Interviewer: The target is an electron transfer flavoprotein alpha/beta-subunit N-terminal domain-containing protein from Pseudomonadota, possibly one domain of a longer chain. Its sequence is: MKKQILVIAKCNKVEALRVGVGLTLLNDAVQIDVLGGIEDSPEIREQLEVVDFAEIPYALLDESASAYSRLAADVLRADVVYVI
The binder is a nanobody, numbered straight along its chain, and it starts as: QVQLVESGGGLVQAGDSLRLACAASGITSSLAAMGWFRQAPGKEREYIARILWITGRTYYADSVKGRYTISRDNAKNTAYLQMNSLKPEDTANYYCAARNFVTRNVGAEEFDYWGQGTQVTVSS

Modelled complex:
């Protein structure tokens, strides 16, 4: 049975992306929601290249009402939620 | 919040090349992907290409693969569509689109921000 996993990237975005990649390699369906912007660093770019190659969906969520609505919808669809 | 302005459309002959630009302005910090669509008279809006904003990874519809190249200039917040070997069937209004997420789905309803369109007409 395939799990629907949400990874919320809040505090440690590099680690959140790594976790998302790892969970996808374990054959689970992963969505990544990034809160509050994402830095342009070599570590972030390296992880996003892996995320993009693996075609893991992700959203860059600001503090708008529509971003909060997307986050809520993603939480409701998830079987498991990680906040990192 | 994000405004998109297309430019570079015009009238060209079959076999010519043309480069479209889409400049993004406003609050671009959550910009995750930009893409191009086109709409010919009497037809539905057709996905052409998209670029993932942070990594630069590109994707193309089969109908234009090998003839079109999407690119970006992050310093200018601008995406480009290089169109080569143009055919009369490429005649359409070309729209730039953007969204704050990356997914495989490329339906027009999945894009939040749209430009006004720029007309490309290819004569035989």
């Amino acid at each position: 049975m395939k799990k629907q996993i949400l990874v919320i990237a809040k505090c440690n975005k590099v680690e959140a992306l790594r976790v998302g990649v790892g969970l996808t390699l374990l054959n689970d369906a992963v969505q990544i929601d990034v809160l509050g912007g994402i830095e342009d660093s070599p570590e972030i770019r390296e992880q996003l290249e892996v995320v993009d190659f693996a075609e893991i969906p992700y959203a860059l969520l600001d503090e708008s009402a529509s971003a909060y609505s997307r986050l809520a919808a993603d939480v409701l669809r998830a079987d498991v939620v990680y906040v990192i | 919040q994000v405004q998109l302005v297309e430019s570079g459309g015009g009238l060209v002959q079959a076999g010519d090349s043309l480069r479209l630009a889409c400049a993004a302005s406003g609050i671009t910090s959550s910009l995750a992907a930009m893409g191009w669509f086109r709409q010919a008279p009497g037809k539905e809006r057709e996905y052409i290409a998209r670029i993932l904003w942070i990594t630069g990874r590109t994707y193309y519809a089969d109908s234009v693969k090998g003839r079109y190249t999407i690119s970006r200039d992050n310093a200018k917040n601008t995406a480009y569509l290089q169109m080569n070997s143009l055919k009369p069937e490429d005649t359409a209004n070309y729209y730039c689109a953007a969204r704050n997420f990356v997914t495989r789905n490329v339906g027009a309803e999945e894009f939040d921000y749209w430009g006004q369109g720029t007309q490309v007409t290819v004569s035989s």
Where does it sit?

Designer: On a patch with two characters. The target's strand residues Tyr58 to Leu61 offer an exposed backbone and greasy side chains, while Glu49, Asp52 and Glu55 beside them make it acidic, with Arg45 and Arg70 adding positive charge. The binder's CDR1 leans on Leu60, CDR2 covers the helix from Arg45 to Phe53, and CDR3 runs along the strand. Structures and outcomes here are all computed, so take every binding effect as a model's prediction and not as a laboratory finding.

Interviewer: Start in CDR3, with valine in place of Asn100, serine in place of Thr103 and proline in place of Arg104. How do you rate these mutations for binding?

Designer: In the starting design, Asn100 pairs backbone to backbone with target Leu60, Thr103 only grazes Pro57, and Arg104 forms a salt bridge with Glu55. Harmful, most likely, and by a large margin. The model can't place this variant reliably, so its new contacts are unknown. Proline carries no charge to answer Glu55, which probably contributes. The variant is dropped, and the starting design remains the working design.

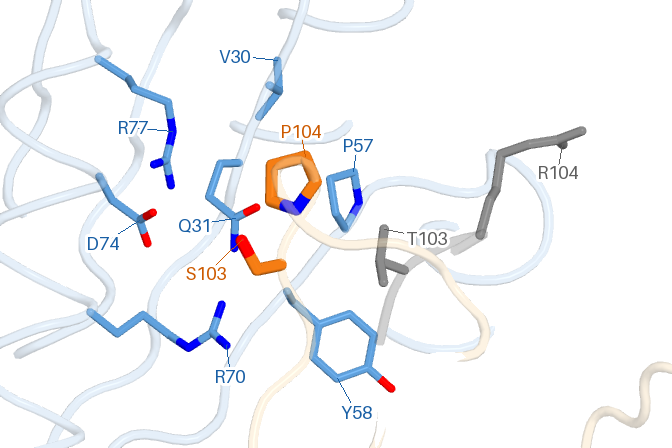
Proline in place of Arg104 and serine in place of Thr103 near target Pro57, Tyr58 and Arg70, with old side chains gray, new ones orange and target residues blue. Only one of the repeated predictions is pictured each time, with dashes for its possible hydrogen bonds; a bond that most other predictions lack is treated as absent in the text.

Interviewer: Consider lysine in place of Ser30, glutamate in place of Thr55 and valine in place of Arg57. Do they raise, lower or preserve binding?

Designer: Ser30 rests on target Leu60. Thr55 lies against Leu48, Glu49 and Asp52 and hydrogen-bonds to Asp52, while Arg57 covers Phe53. The prediction is that they lower it, severely. No trustworthy pose emerges. Glutamate would put a negative charge beside two target acids, a plausible source of repulsion, though the three mutations can't be separated. The working design stands.

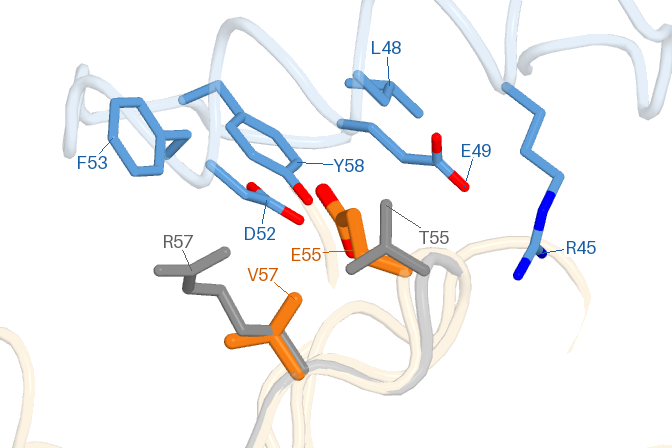
Glutamate in place of Thr55 and valine in place of Arg57, with target Glu49, Asp52 and Phe53.

Interviewer: Does binding stay intact with lysine in place of Arg57, glycine in place of Asn100 and aspartate in place of Thr103?

Designer: The old residues are the ones already described: Arg57 on Phe53, Asn100 paired with Leu60, Thr103 near Pro57. No, binding is predicted to be badly impaired. The binder settles in a different pose. Lys57 now meets Asp52, Gly100 has no steady contact, and Asp103 reaches Ser66, with its backbone hydrogen-bonding to Arg70. Attraction between Asp103 and positive Arg70 may help pull the loop away. The working design is unchanged.

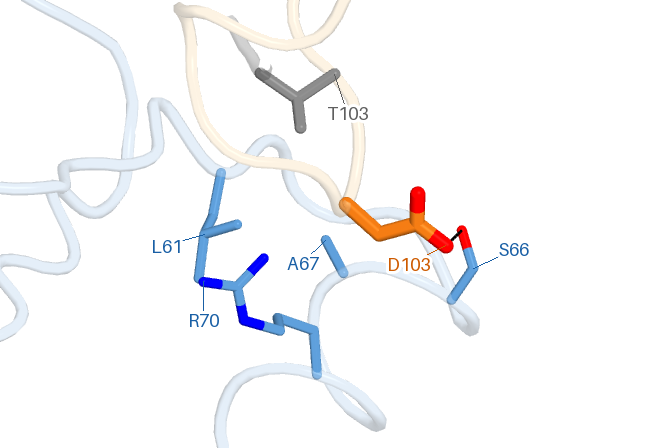
Aspartate in place of Thr103, with target Ser66 and Arg70.

Interviewer: Next, serine in place of Ile54, tyrosine in place of Phe101 and isoleucine in place of Val102. Is this variant predicted to bind more tightly than the working design?

Designer: Ile54 sits against target Leu48, and its backbone hydrogen-bonds to Arg45. Phe101 lies over Ala59 and Arg70. Val102 touches Tyr58 and pairs with it backbone to backbone. No, it is expected to bind far less tightly, and its pose is unclear. Small, polar serine probably covers Leu48 poorly, but that may not be the whole story. The working design is kept.

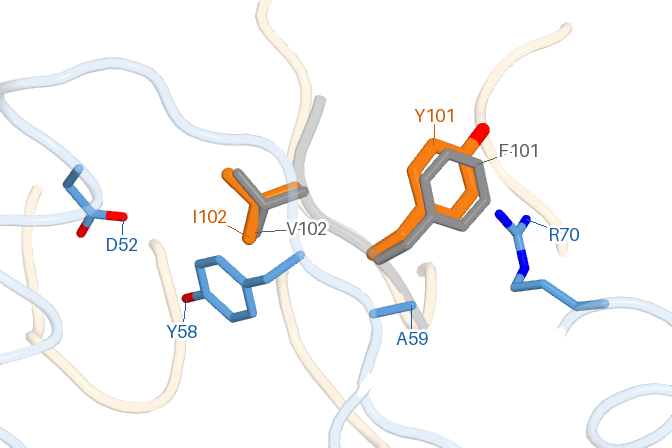
Tyrosine in place of Phe101 and isoleucine in place of Val102, with target Tyr58, Ala59 and Arg70.

Interviewer: If serine replaced Ala32, valine replaced Leu52 and tryptophan replaced Phe101, would binding suffer?

Designer: Ala32 touches target Leu60, Leu52 touches Asp52, and Phe101 is on Ala59 and Arg70. Yes, the model expects binding to suffer heavily. It finds no stable arrangement to inspect. Tryptophan's extra bulk could be hard to fit over small Ala59, yet nothing here isolates it. The variant goes no further.

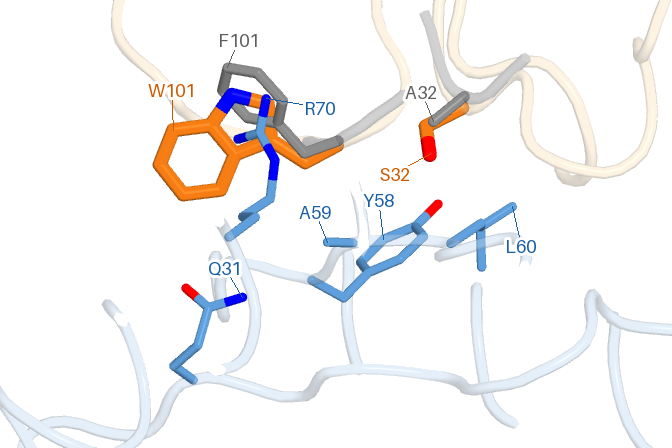
Tryptophan in place of Phe101 and serine in place of Ala32, with target Ala59, Leu60 and Arg70.

Interviewer: Evaluate tyrosine in place of Thr55, leucine in place of Asn100 and lysine in place of Val102. What happens to affinity?

Designer: Thr55 holds its hydrogen bond to target Asp52, Asn100 its backbone pairing with Leu60, and Val102 its place on Tyr58. Predicted affinity decreases sharply, and the new contacts can't be resolved. Lysine puts a charged chain where a compact greasy one met Tyr58, which is one possible cost among the three. The working design carries on.

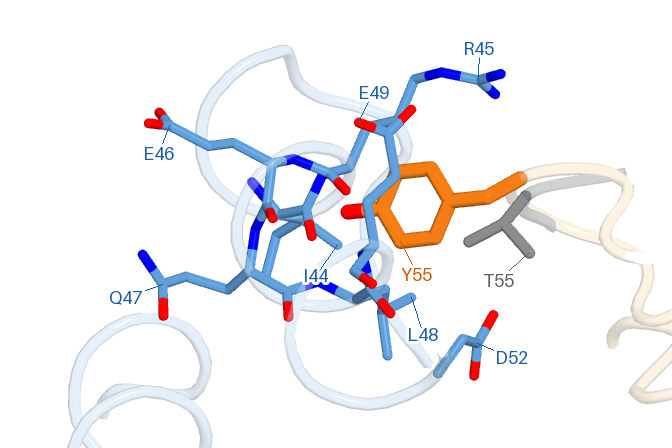
Tyrosine in place of Thr55, with target Leu48, Glu49 and Asp52.

Interviewer: How do you rate methionine in place of Ile54, arginine in place of Phe101 and tryptophan in place of Val102?

Designer: These replace the contacts with target Leu48, with Ala59 and Arg70, and with Tyr58. Harmful, most likely, though less drastically than the variants so far. This one can be seen. Met54 spreads over Ile38, Asp40 and Leu48, and Trp102 keeps its backbone pairing while adding Asp52, Glu55 and Ile56. Arg101, however, sits near Arg70, and that like charge is a likely cost. The working design holds.

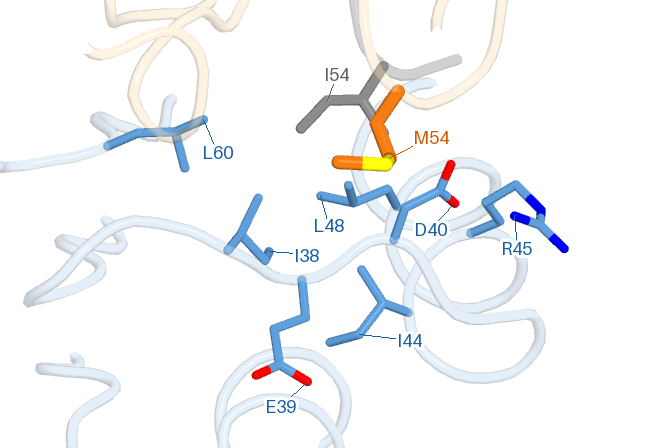
Methionine in place of Ile54, with target Ile38, Asp40 and Leu48.

Interviewer: Consider tyrosine in place of Ala32, glycine in place of Phe101 and phenylalanine in place of Val102. Is binding raised, lowered or preserved?

Designer: Ala32 fits against target Leu60, Phe101 covers Ala59 and Arg70, and Val102 meets Tyr58. Lowered, by a wide predicted margin, with no pose worth reading. Tyrosine is far bulkier than alanine and may not fit at Leu60, but the mutations came together. The working design is retained.

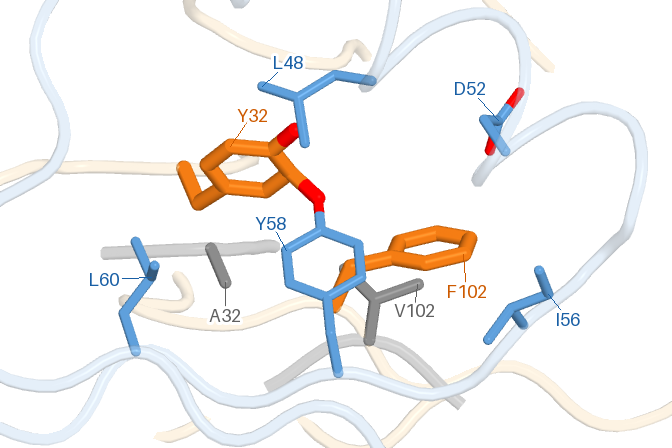
Phenylalanine in place of Val102 and tyrosine in place of Ala32, with target Tyr58 and Leu60.

Interviewer: Does leucine in place of Ser30, with valine in place of Asn100 and tryptophan in place of Val102, leave binding intact?

Designer: Ser30 and Asn100 both meet target Leu60, and Val102 meets Tyr58. No, the prediction is severe impairment, again without a dependable structure. Trp102 kept its strand pairing in an earlier variant, so it needn't be the sole culprit. Valine's lack of a polar side chain at position 100 is another candidate. The working design stays.

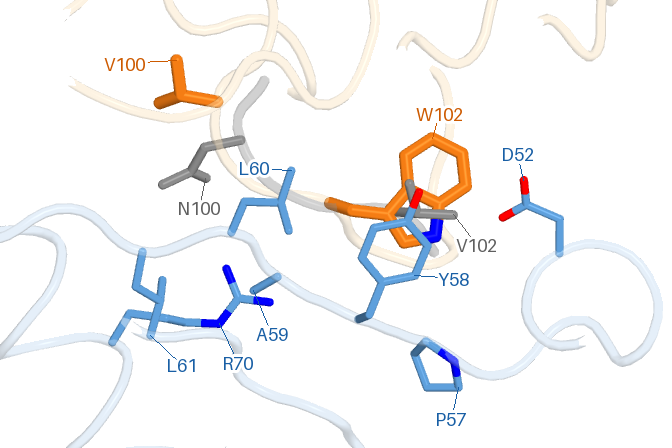
Tryptophan in place of Val102 and valine in place of Asn100, with target Tyr58, Ala59 and Leu60.

Interviewer: Take arginine in place of Leu52, methionine in place of Ile54 and valine in place of Asn100. Does the model expect tighter binding than in the working design?

Designer: Leu52 lies on target Asp52, Ile54 on Leu48, and Asn100 along Leu60. No, much less tight, according to the model. Arginine might have been expected to welcome Asp52, but no reliable pose shows whether it does. The contacts leave this loss unexplained, and the variant is set aside.

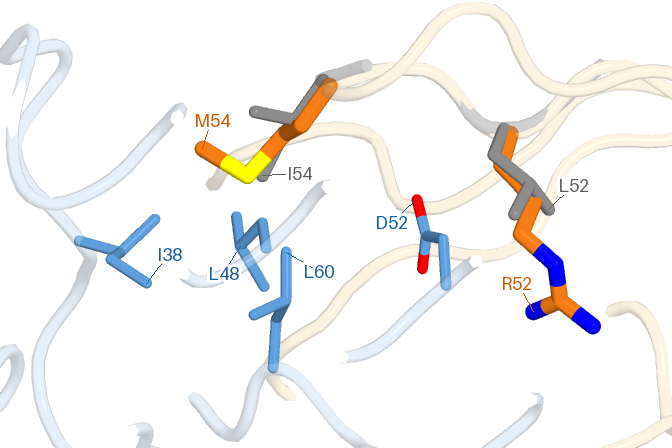
Methionine in place of Ile54 and arginine in place of Leu52, with target Leu48 and Asp52.

Interviewer: If methionine replaced Leu31 and tryptophan replaced Thr55, would binding suffer?

Designer: Leu31 merely brushes target Leu60, while Thr55 has its contacts with Leu48, Glu49 and Asp52. Yes, it is predicted to suffer, though not catastrophically. Trp55 covers the same three residues but loses the hydrogen bond to Asp52, a likely part of the cost. Elsewhere Ile54 reaches Ile38, Tyr59 hydrogen-bonds to Asp52 and Asn74 to Asp40, yet these gains don't rescue it. The working design remains.

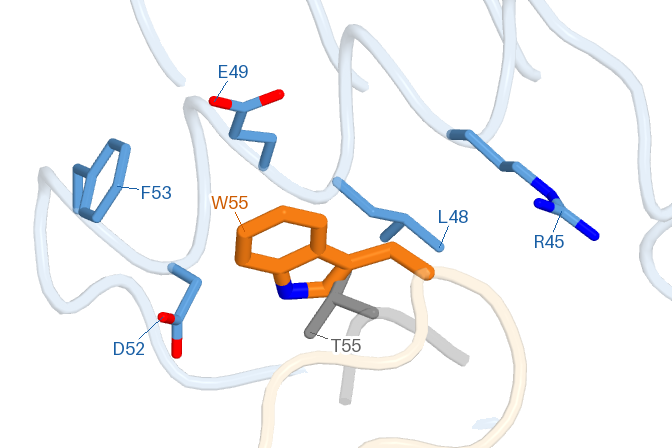
Tryptophan in place of Thr55, with target Leu48, Glu49 and Asp52.

Interviewer: Evaluate isoleucine in place of Thr55, glycine in place of Asn100 and glutamate in place of Phe101. What is the effect on affinity?

Designer: The old trio supplies the Asp52 hydrogen bond, the Leu60 backbone pairing and the cover over target Ala59 and Arg70. Affinity is predicted to decrease greatly, and the model can't settle on a pose. Isoleucine can't make threonine's side-chain hydrogen bond, which probably matters. Glu101 might have attracted Arg70, but any such benefit isn't enough. No change to the working design.

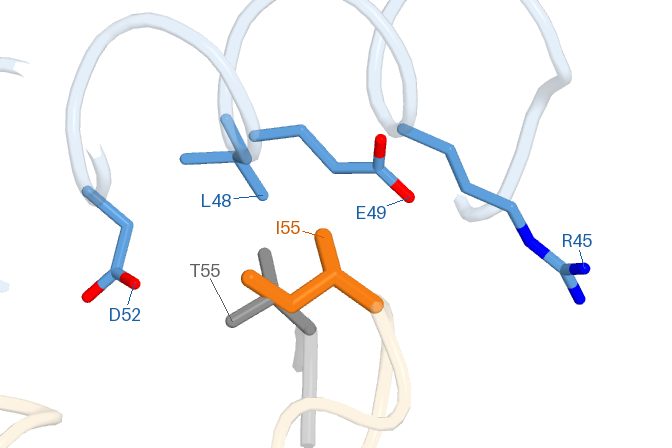
Isoleucine in place of Thr55, with target Leu48, Glu49 and Asp52.

Interviewer: How do you rate glycine in place of Ser30 and asparagine in place of Thr103?

Designer: Ser30 rests on target Leu60, and Thr103 skims Pro57. Beneficial, most likely, by a clear margin. Gly30 touches Leu60 only lightly and Asn103 stays near Pro57, while the Asn100 side chain gains a hydrogen bond to Leu60's backbone. That gain may contribute to the improvement, but neither mutation can claim the credit alone. This variant becomes the working design.

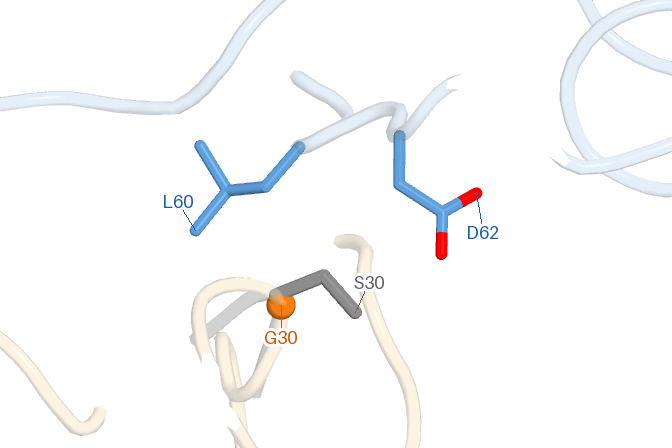
Glycine in place of Ser30, with target Leu60 and Asp62.

Interviewer: From there, consider serine in place of Gly30 and valine in place of Asn100. Do they raise, lower or preserve binding?

Designer: Gly30 is lightly in touch with target Leu60, and Asn100 now bonds to Leu60 through both backbone and side chain. They lower it, and the predicted drop is large. The new pose is too uncertain to interpret. Valine is greasy where asparagine is polar, a probable factor. The working design keeps Gly30 and Asn100.

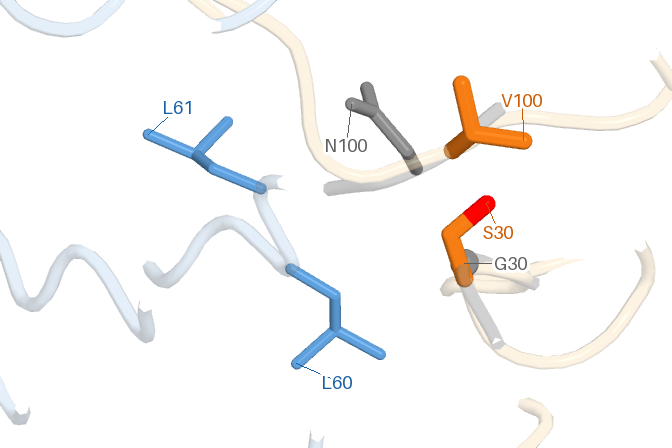
Valine in place of Asn100 and serine in place of Gly30, with target Leu60 and Leu61.

Interviewer: Does valine in place of Arg57, with methionine in place of Asn103, leave binding intact?

Designer: Arg57 makes slight contact with target Asp52 and Phe53, and Asn103 with Pro57. No, binding is predicted to be strongly impaired, and no clear pose replaces the old one. Valine removes a positive charge from an acidic neighborhood, a reasonable suspect. The variant is discarded.

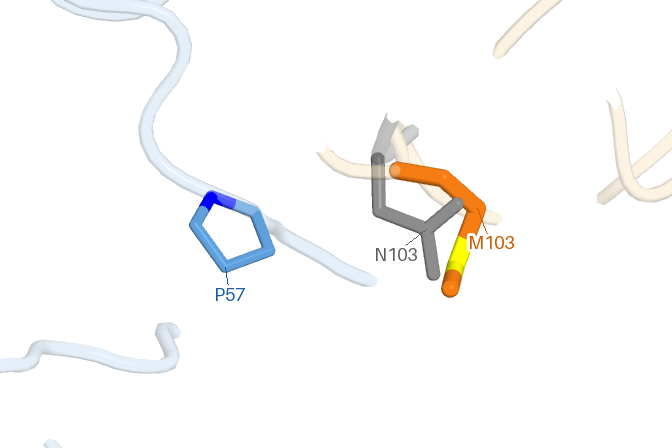
Methionine in place of Asn103, with target Pro57.

Interviewer: Take methionine in place of Leu52, together with aspartate in place of Asn103. Is the variant predicted to bind more tightly than the working design?

Designer: Leu52 lies against target Asp52, and Asn103 is beside Pro57. No, far less tightly, by prediction. The pose shifts: Met52 hardly meets Asp52, Ala32 leaves Leu60, and Asp103 moves to Ser66, its backbone hydrogen-bonding to Arg70. The earlier aspartate at 103 went the same way, so attraction to Arg70 again seems a fair inference. The working design is kept.

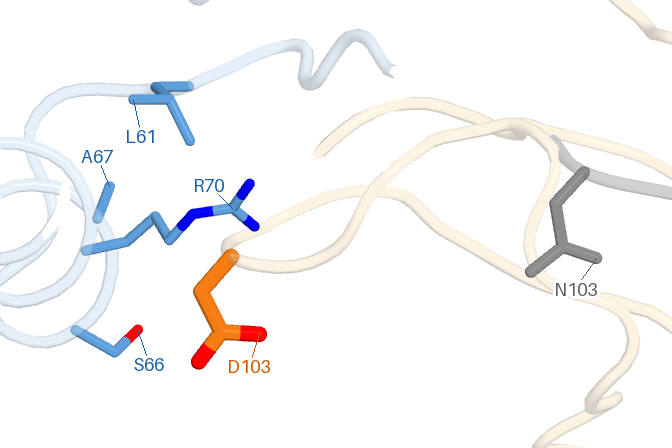
Aspartate in place of Asn103, with target Ser66 and Arg70.

Interviewer: If isoleucine replaced Leu31, and threonine replaced both Asn100 and Phe101, would binding suffer?

Designer: Leu31 has a faint contact with target Leu60, Asn100 has its two hydrogen bonds there, and Phe101 spans Ala59 and Arg70. No, binding is predicted to improve clearly. Thr100 keeps the backbone pairing but not the side-chain bond, Thr101 keeps Ala59 but gives up Arg70, and Ser29 now reaches Leu60. Smaller side chains may let the loops settle better, though the contacts don't prove it. This is the new working design.

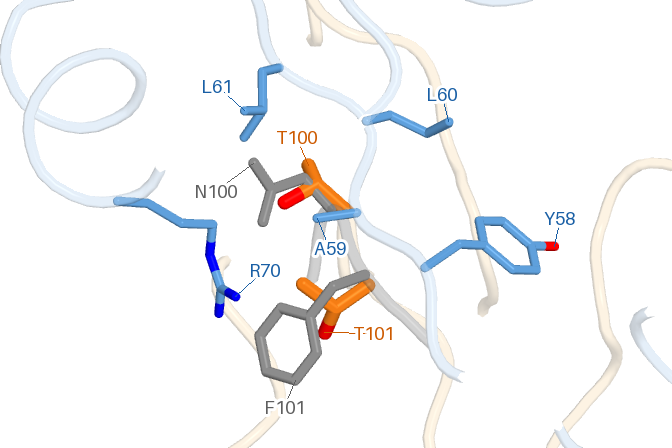
Threonine in place of Asn100 and of Phe101, with target Ala59, Leu60 and Arg70.

Interviewer: Evaluate valine in place of Thr55, tryptophan in place of Arg57 and phenylalanine in place of Asn103. What happens to affinity?

Designer: Thr55 hydrogen-bonds to target Asp52, Arg57 covers Phe53, and Asn103 now sits firmly on Pro57. Predicted affinity decreases greatly, even though the surfaces stay covered: Val55 on Leu48 and Glu49, Trp57 on Glu49, Asp52 and Phe53, Phe103 on Pro57. What disappears is the Asp52 hydrogen bond and Arg57's positive charge, and either loss could matter. The working design stays put.

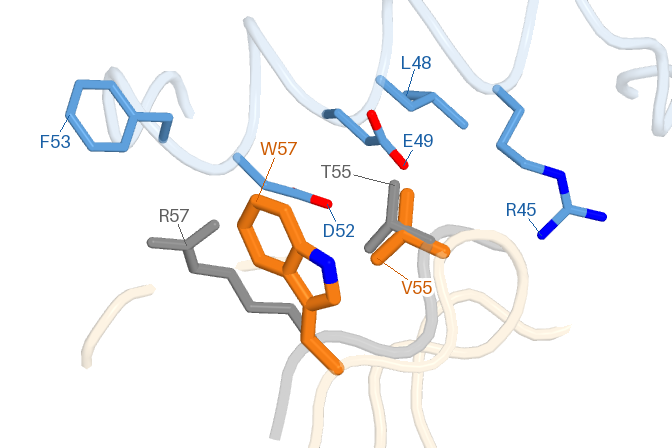
Valine in place of Thr55 and tryptophan in place of Arg57, with target Glu49, Asp52 and Phe53.

Interviewer: How do you rate phenylalanine in place of Asn103 with tyrosine in place of Arg104?

Designer: Asn103 rests on target Pro57, and Arg104 holds the salt bridge to Glu55. Harmful, most likely, to a moderate degree. Phe103 stays on Pro57. Tyr104 gains hydrogen bonds to Asp52 and to Ile56's backbone, but the salt bridge is gone and Arg57 no longer covers Phe53. Losing that charge pairing probably outweighs the new contacts. The working design is not replaced.

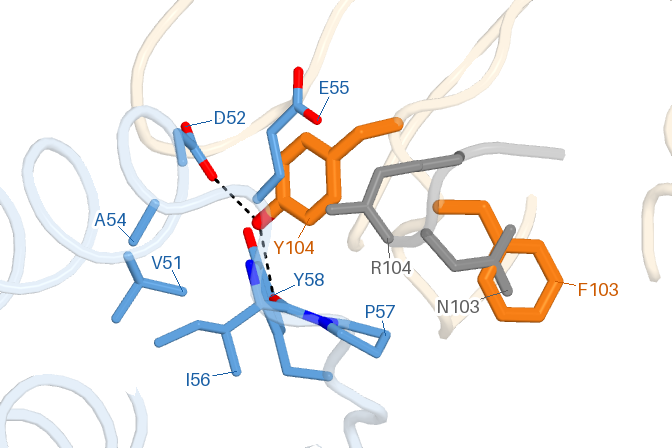
Tyrosine in place of Arg104 and phenylalanine in place of Asn103, with target Asp52, Glu55 and Pro57.

Interviewer: So which design comes out best?

Designer: The one with Gly30, Ile31, Thr100, Thr101 and Asn103, predicted to be far better than the start. Its sequence is: QVQLVESGGGLVQAGDSLRLACAASGITSGIAAMGWFRQAPGKEREYIARILWITGRTYYADSVKGRYTISRDNAKNTAYLQMNSLKPEDTANYYCAARTTVNRNVGAEEFDYWGQGTQVTVSS

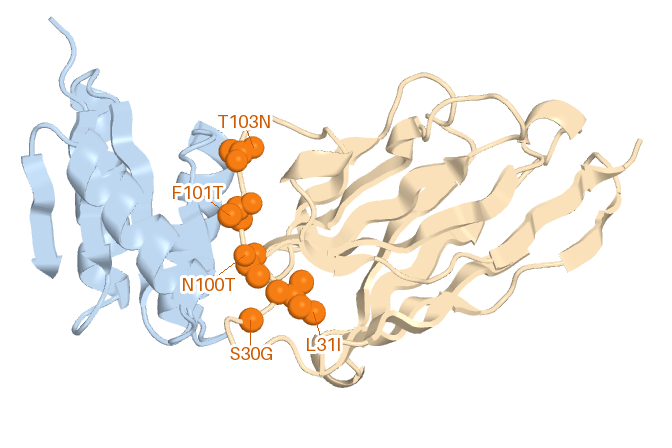
The whole final complex, target pale blue and binder pale orange, with side chains that differ from the start as orange spheres.

Interviewer: What does this target want from a binder?

Designer: The predictions favor a snug, polar-edged fit over sheer bulk. In CDR2, keep Thr55: every replacement tried, whether acidic, aromatic or greasy, came with a loss, and its hydrogen bond to target Asp52 is the likeliest reason. Keep Arg57 near Asp52 and Phe53, and Leu52 and Ile54 as compact greasy contacts. In CDR3, Val102 suits the strand at Tyr58, and Arg104 should stay to answer Glu55. Position 100 tolerates small polar residues, asparagine or threonine, while glycine, valine and leucine appear only in losing variants. Threonine is the one replacement for Phe101 seen in an improved variant. At 103, asparagine does well beside Pro57, and aspartate is best avoided, since both variants carrying it moved away from the original pose. In CDR1, keep Ala32 small against Leu60, with glycine favored at 30. Most of these mutations were tried in groups, so treat each single-position lesson as a strong hint, not a proof.